Q: The target is a DUF3887 domain-containing protein from Microvirga: MMLTRRQALAGLAFCLVPATGMALERDTLFNVSTRLVEIYQAGDAAALHGMLSPDLQAQYSPDALASWLREVNAKFGPLQRISLPISGTRAYAIFAAYFERAPSDMFLELDPQGRVVVWTLKNDSGAVALRKR

The starting nanobody, numbered sequentially, is: QVQLQESGGGLVQAGGSLRLSCKASGILFRTYVTTWYRQAPGKERELVALINNRGSTITVDSVKGRFTISRDNVQNTVYLEMNNLKPEDTAVYYCNAQLLFSVVEYWGQGTQVTVSS

Structure prediction before any mutation:
């Protein structure tokens, strides 16, 4: 009996690493999403770069992000608002993003430290956004 | 040249199942965010399910528990497993792929799913 409990606890001990950066607080995804709205509005590639995970920071220069921010701003125009998370978890979700020129499906994922590992704005979408009208 | 090819659509009775496939050439799905969309006659295109480059998935509430998106990196194929199909699932289903921080999206030509009562 005790050996079975010790084996189970040993298996769980690896999974019980303290939650310093392991689990996101309830509001982190939303707070990051609102910060990303500000970054989009400002075209602030340096701020965006600072929010990325280390792997993405190594993969994308601030200049590459600046080029992308200019392209999406030219395509969609100003971002007027985003919805609450429509589907997902505390770590990743779909949002309706309401741009001046068209709605877009925005997908966001964070790592356990709350850094951005995925942020996409779908060009030809807005189906989720349209249904939430 | 990038191409996405959907297959697996067809006519099925309500309550039935289908598995859609999206096979890519010219890109590797494992580095892309891949999305299934659908469009019913007279309706706007809607997102159904998404799998990202990290393997995280989302399915929208209307199909949650019935549809499952997955990816096979060896076959370079993304799947949509569709169970307990309903007439309201009748639509053309489209595969879409996009890299992070890119305005470029790739689309398949679509595959028809028809669910009869």
């Amino acid at each position: 009996m005790m050996l079975t409990r010790r084996q189970a606890l040993a298996g769980l001990a690896f999974c019980l690493v303290p939650a310093t950066g392991m689990a996101l607080e309830r509001d982190t995804l939303f707070n990051v999403s609102t910060r990303l709205v500000e970054i989009y509005q400002a075209g602030d590639a340096a701020a965006l770069h600072g929010m990325l995970s280390p792997d993405l920071q190594a993969q994308y220069s601030p200049d590459a992000l600046a080029s992308w921010l200019r392209e999406v701003n030219a395509k969609f125009g100003p971002l007027q608002r985003i919805s609450l998370p429509i589907s997902g978890t505390r770590a990743y979700a779909i949002f309706a993003a309401y741009f001046e020129r068209a709605p877009s499906d925005m997908f966001l994922e964070l790592d356990p430290q709350g850094r951005v590992v995925v942020w996409t704005l779908k060009n030809d979408s807005g189906a989720v956004a349209l249904r939430k009208r | 040249q990038v191409q996405l090819q959907e297959s697996g659509g067809g006519l099925v009775q309500a309550g039935g199942s289908l598995r859609l496939s999206c096979k890519a050439s010219g890109i590797l799905f494992r580095t892309y965010v891949t999305t299934w969309y659908r469009q019913a006659p007279g309706k706007e295109r809607e997102l159904v399910a998404l799998i990202n480059n990290r393997g995280s998935t989302i399915t929208v509430d209307s199909v949650k528990g019935r549809f499952t998106i997955s990816r096979d990196n060896v076959q370079n194929t993304v799947y949509l497993e569709m169970n307990n199909l309903k007439p309201e699932d009748t639509a053309v289903y489209y595969c879409n792929a996009q890299l992070l921080f890119s305005v470029v999206e790739y689309w398949g030509q679509g595959t028809q799913v028809t669910v009869s009562s």

A: Every structure and binding outcome here is computed rather than measured.

Q: How does L100M stack up against the starting design, our baseline?

A: Ahead in predicted binding, so it becomes the baseline. In the binder's CDR3 loop, Leu100 rests against target Leu56 and Val118. Methionine keeps both and adds target Val117, so its longer, flexible chain probably fits this hydrophobic patch better.

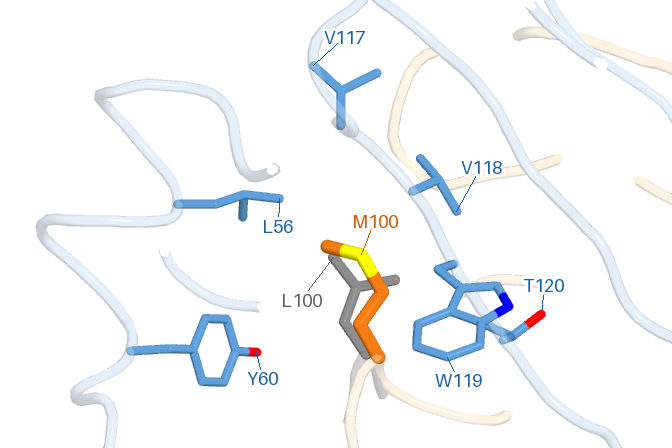
L100M, with the old side chain gray, the new one orange, and target residues including Leu56, Val117 and Val118 blue. The close-ups each come from a single predicted structure, whose polar contacts are dashed; the text counts only contacts that most of the models share.

Q: Is binding enhanced by S102W?

A: No, predicted binding is greatly diminished. Binder Ser102 only grazes target Trp68, and the tryptophan variant cannot be placed reliably. The large ring may not fit, but there are no trustworthy contacts to confirm that.

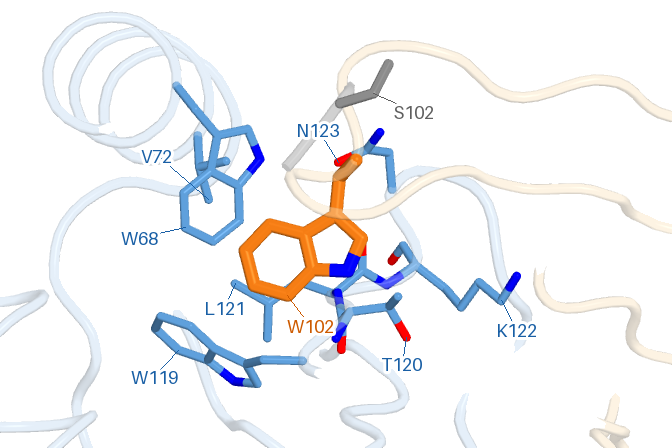
S102W laid onto the earlier design's pose, near target Trp68, Val72 and Trp119.

Q: Is the E105H variant a weaker or stronger partner?

A: Much weaker, the prediction suggests. In CDR3, Glu105 lies against target Lys122 and Asn123 and hydrogen-bonds to the latter's backbone. Histidine touches target Lys122 and Asp124 but makes no such bond. Its ring may sit awkwardly against this loop.

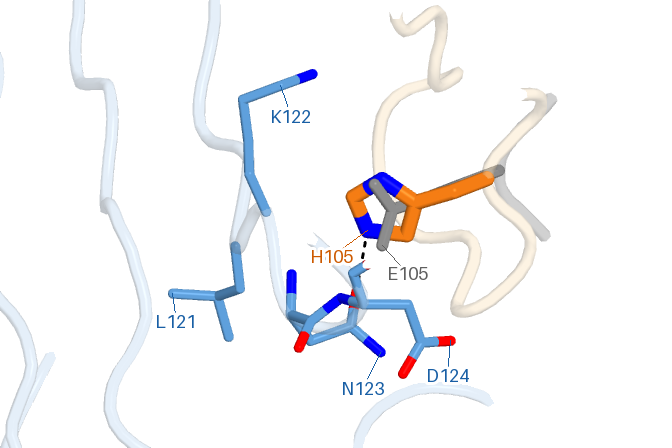
E105H beside target Lys122, Asn123 and Asp124.

Q: Does Q98F leave binding unchanged?

A: No, computed binding drops sharply. Binder Gln98 hydrogen-bonds to the backbone of target Leu121. Phenylalanine lies along target Thr120, Leu121 and Lys122 but cannot form that bond, and binder Val33 and Asn52 lose contacts too. The added bulk, even with a new contact between binder Val103 and target Lys75, seems a poor trade.

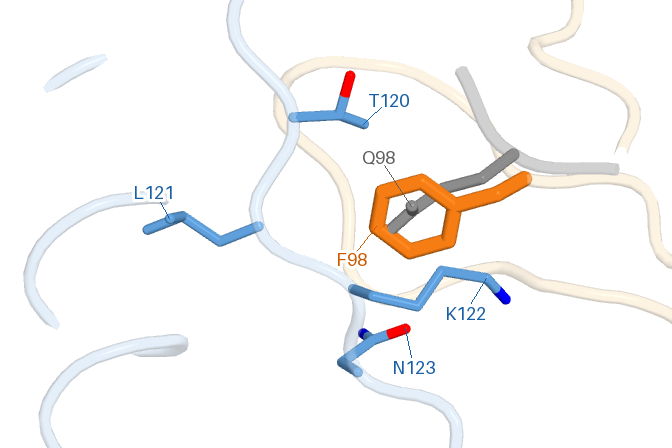
Q98F beside target Thr120, Leu121 and Lys122.

Q: How does F101Y compare with the baseline?

A: Far behind in predicted binding. Binder Phe101 nestles among target Leu52, Tyr60, Leu65 and Trp68. Burying a hydroxyl in such hydrophobic surroundings could be costly, though the variant has no dependable pose to show it.

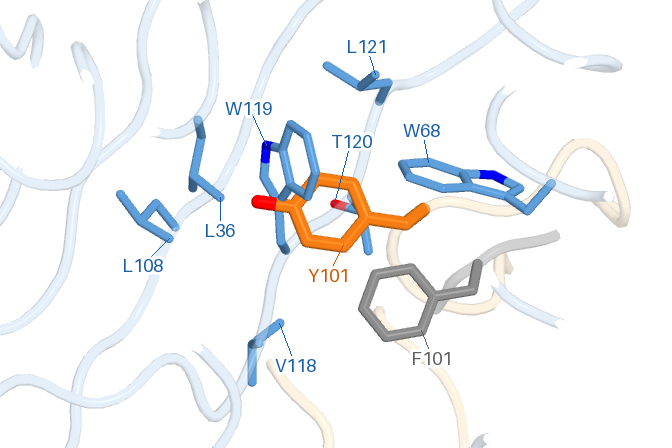
F101Y laid onto the earlier design's pose, near target Leu36, Trp68 and Trp119.

Q: Does S102I enhance binding?

A: No, modelled binding is essentially unaltered, and serine stays. Isoleucine, like serine, only brushes target Trp68, so its extra hydrophobic surface apparently finds little to cover.

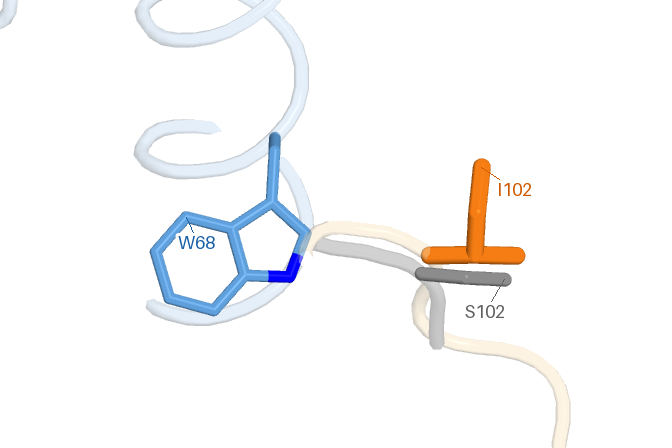
S102I beside target Trp68.

Q: Does I58N make a weaker or stronger partner?

A: Weaker, by prediction. In the binder's CDR2, Ile58 spans target Ser87, Gly88, Tyr92, Ala93, Ile94 and Phe107. Asparagine gains a hydrogen bond to Ser87 but gives up Gly88, Ala93 and Phe107. Broad nonpolar packing seems worth more here than that bond.

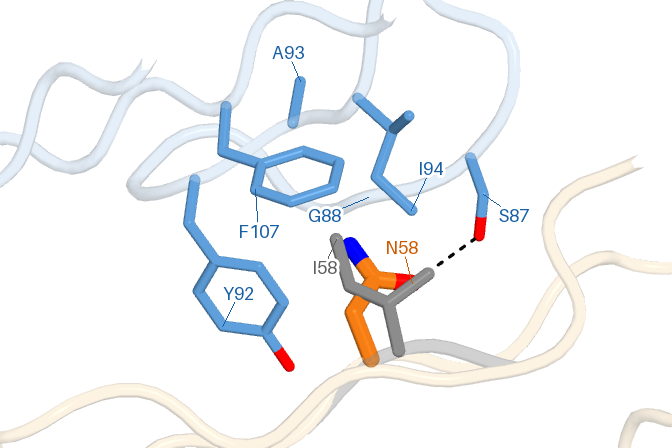
I58N among target Ser87, Tyr92, Ile94 and Phe107.

Q: Is binding unchanged by N52S?

A: No, predicted binding goes up, and the edit joins L100M in the baseline. Like binder Asn52, serine touches target Phe107 and hydrogen-bonds to target Glu109. Elsewhere, binder Thr57 gains a backbone hydrogen bond with target Tyr92, while binder Val33 loses one with target Lys122 and binder Arg54 loses its salt bridge to Glu109. The contacts don't clearly explain the gain; the smaller residue may simply fit more easily.

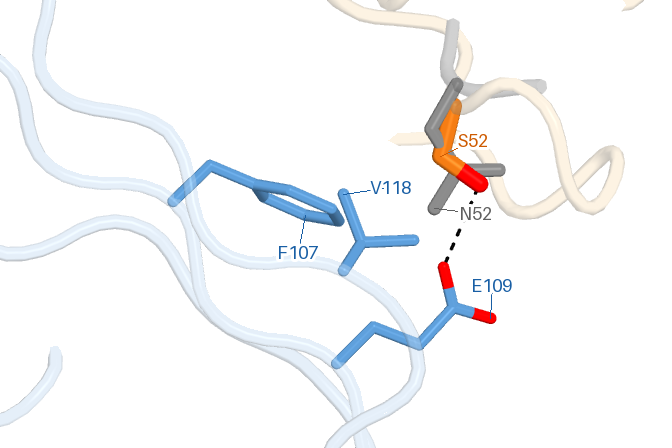
N52S beside target Phe107, Glu109 and Val118.

Q: Where does I58Q stand against this baseline?

A: Behind it in computed binding. Glutamine hydrogen-bonds to target Ser87 and the Gly88 backbone, but loses isoleucine's contacts with target Ala93 and Phe107. Again, polar bonds apparently fail to replace hydrophobic coverage.

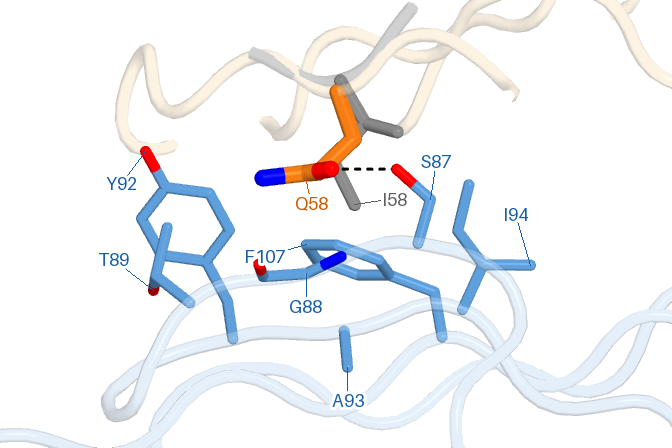
I58Q among target Ser87, Gly88, Ala93 and Phe107.

Q: Is binding enhanced by E105V?

A: No, it is predicted to be about the same, so glutamate stays. Valine keeps the contact with target Lys122 but drops the hydrogen bonds to the target backbone at Asn123 and Asp124. Those bonds therefore look dispensable, and losing one is unlikely to account by itself for the histidine result.

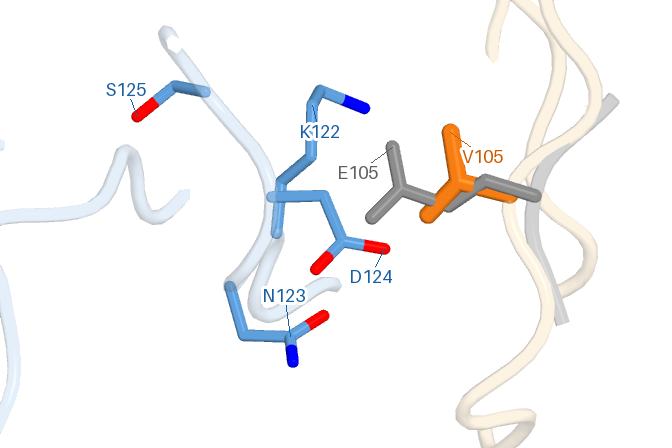
E105V beside target Lys122, Asn123 and Asp124.

Q: Is the L50R variant a weaker or stronger partner?

A: Weaker, as modelled. Binder Leu50 leans on target Phe107. Arginine keeps that contact and forms a salt bridge with target Asp105, but brings its positive charge close to target Lys122. Binder Tyr37 and Leu47 also lose their hold on Asp105. Repulsion and these losses may outweigh the gains, which include a salt bridge from binder Glu105 to Lys122.

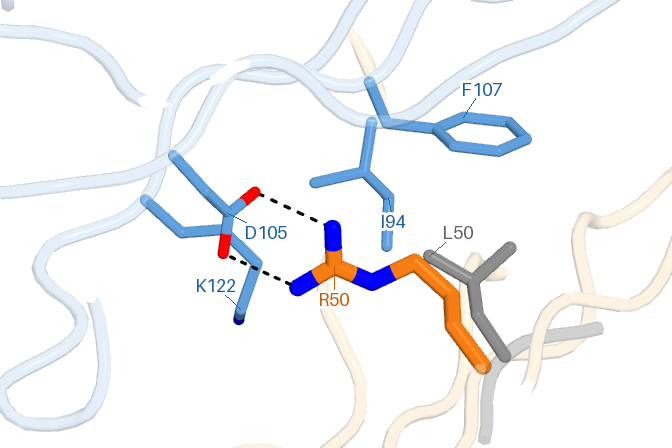
L50R near target Asp105, Phe107 and Lys122.

Q: Does T57W leave binding unchanged?

A: Yes, predicted binding hardly moves, and threonine stays. Binder Thr57 makes a backbone hydrogen bond with target Tyr92, whereas tryptophan scarcely reaches that residue. Neither side chain seems to contribute much.

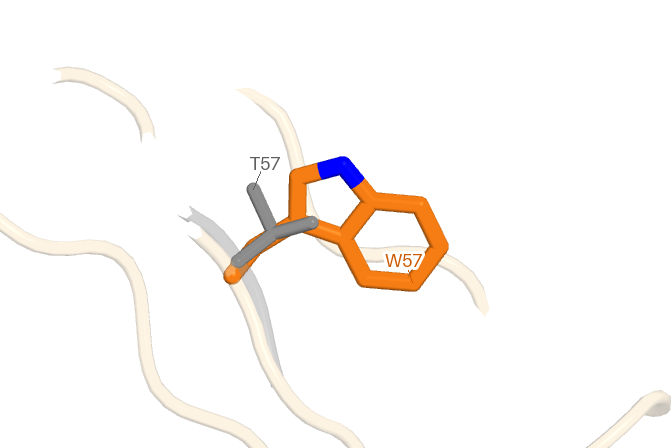
T57W, with no target residue close enough to be drawn.

Q: How does V103I stack up against the baseline?

A: Roughly level in the prediction, so valine is kept. Both residues rest on Glu71 and Val72 of a target helix and make a backbone hydrogen bond with target Asn123. The extra carbon reaches nothing new.

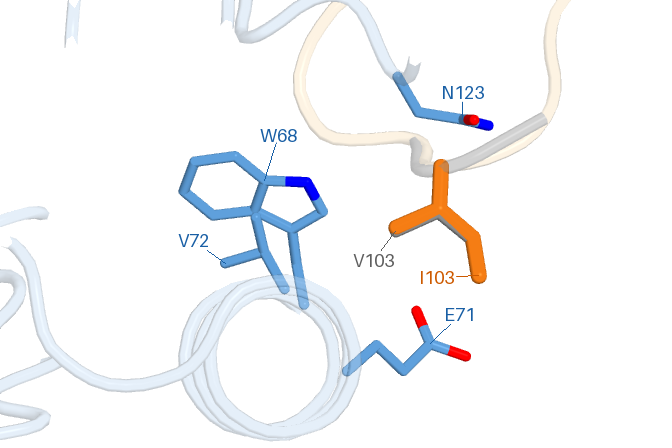
V103I beside target Glu71, Val72 and Asn123.

Q: Does S56R enhance binding?

A: No, computed binding is much the same, and serine remains. Binder Ser56 touches target Tyr92 and hydrogen-bonds to target Glu109. Arginine keeps the Tyr92 contact and forms a salt bridge with Glu109, as binder Arg54 now does too. The cost of stripping water from these charges may cancel the benefit.

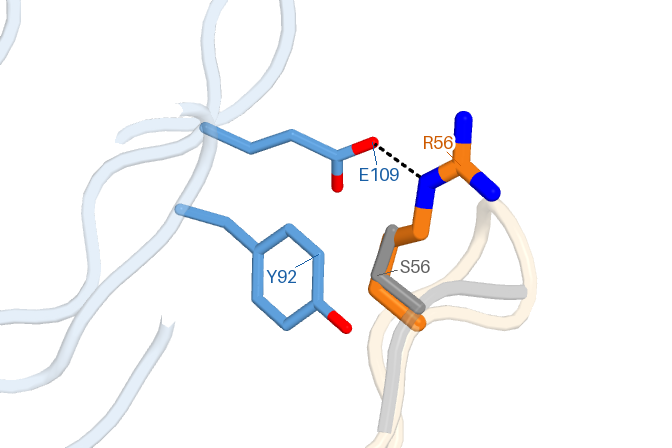
S56R beside target Tyr92 and Glu109.

Q: Does S52T give a weaker or stronger partner?

A: It is expected to be weaker. Threonine still touches target Phe107 but loses serine's hydrogen bond to target Glu109, and binder Arg54 loses contact with Glu109 as well. The added methyl may turn the hydroxyl away from its partner.

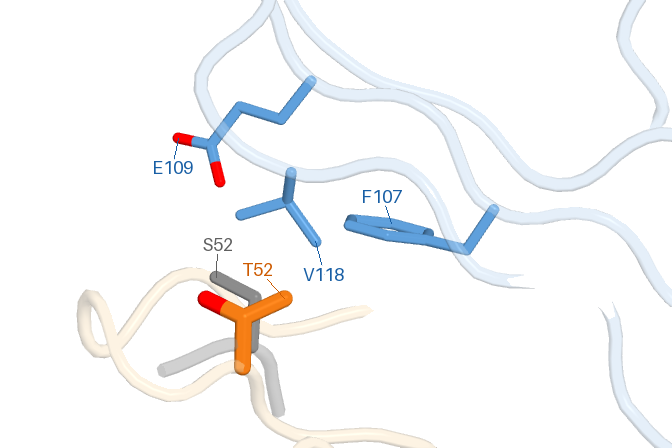
S52T beside target Phe107, Glu109 and Val118.

Q: Does binding stay the same with V33S?

A: No, predicted binding goes down. In the binder's CDR1, Val33 sits against target Thr120, while serine only skims target Val118, Thr120 and Lys122. Binder Phe101 also loses contact with target Trp119. Valine probably fills space that serine leaves open.

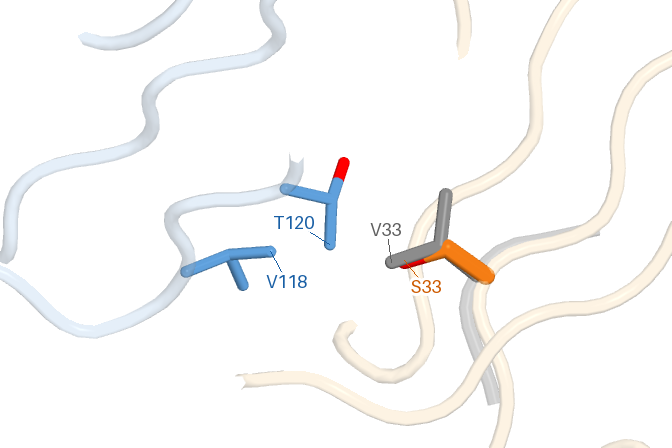
V33S beside target Val118 and Thr120.

Q: How does S52E compare with the baseline?

A: Far behind in modelled binding. Binder Ser52 donates a hydrogen bond to target Glu109, so glutamate would put a longer, negative side chain beside another negative charge. Repulsion or crowding is plausible, but the variant's placement is too uncertain to tell.

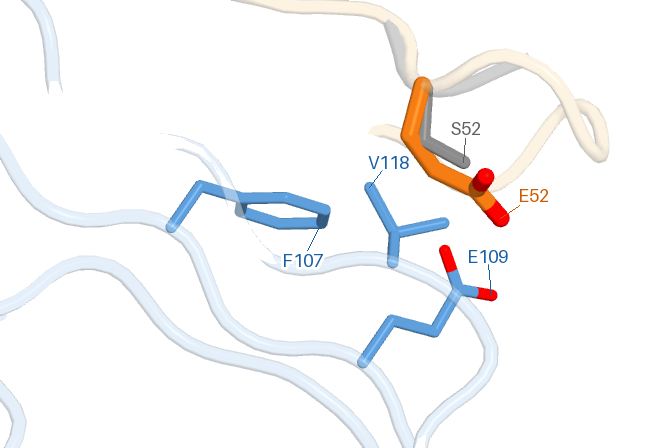
S52E laid onto the earlier design's pose, near target Phe107, Glu109 and Val118.

Q: Which design is best overall?

A: The one carrying L100M and N52S, which has a confidently modelled interface and is predicted to bind far better than the start: QVQLQESGGGLVQAGGSLRLSCKASGILFRTYVTTWYRQAPGKERELVALISNRGSTITVDSVKGRFTISRDNVQNTVYLEMNNLKPEDTAVYYCNAQLMFSVVEYWGQGTQVTVSS

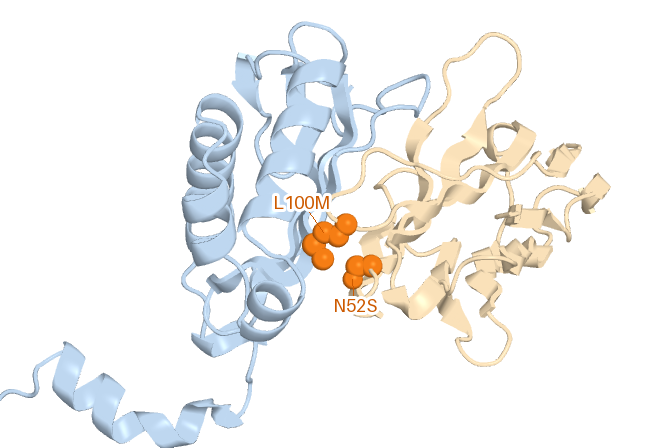
The final complex, with the target pale blue, the binder pale orange, and the L100M and N52S side chains as orange spheres.

Q: What does this target want from a binder?

A: The predictions favor hydrophobic side chains on two patches. In CDR3, Met100 covers target Leu56, Val117 and Val118, while binder Phe101 sits among the target's leucines and aromatic rings. In CDR2, Ile58 and Leu50 cover the surface around target Phe107. Binder Val33 adds nonpolar support at target Thr120.

They also favor well-fitted polar groups: a small serine at binder position 52 for target Glu109, and glutamine at 98 for the target backbone at Leu121. Binder positions 56, 57 and 103 each tolerate the edit tried, as do 102 with isoleucine and 105 with valine, without predicted gain.

On the binder, the predictions argue against polar replacements at 33 and 58, tyrosine at 101, and the aromatic rings tried at 98, 102 and 105. They also disfavor threonine at 52, and charges placed near like charges on the target, as with arginine at 50 and probably glutamate at 52.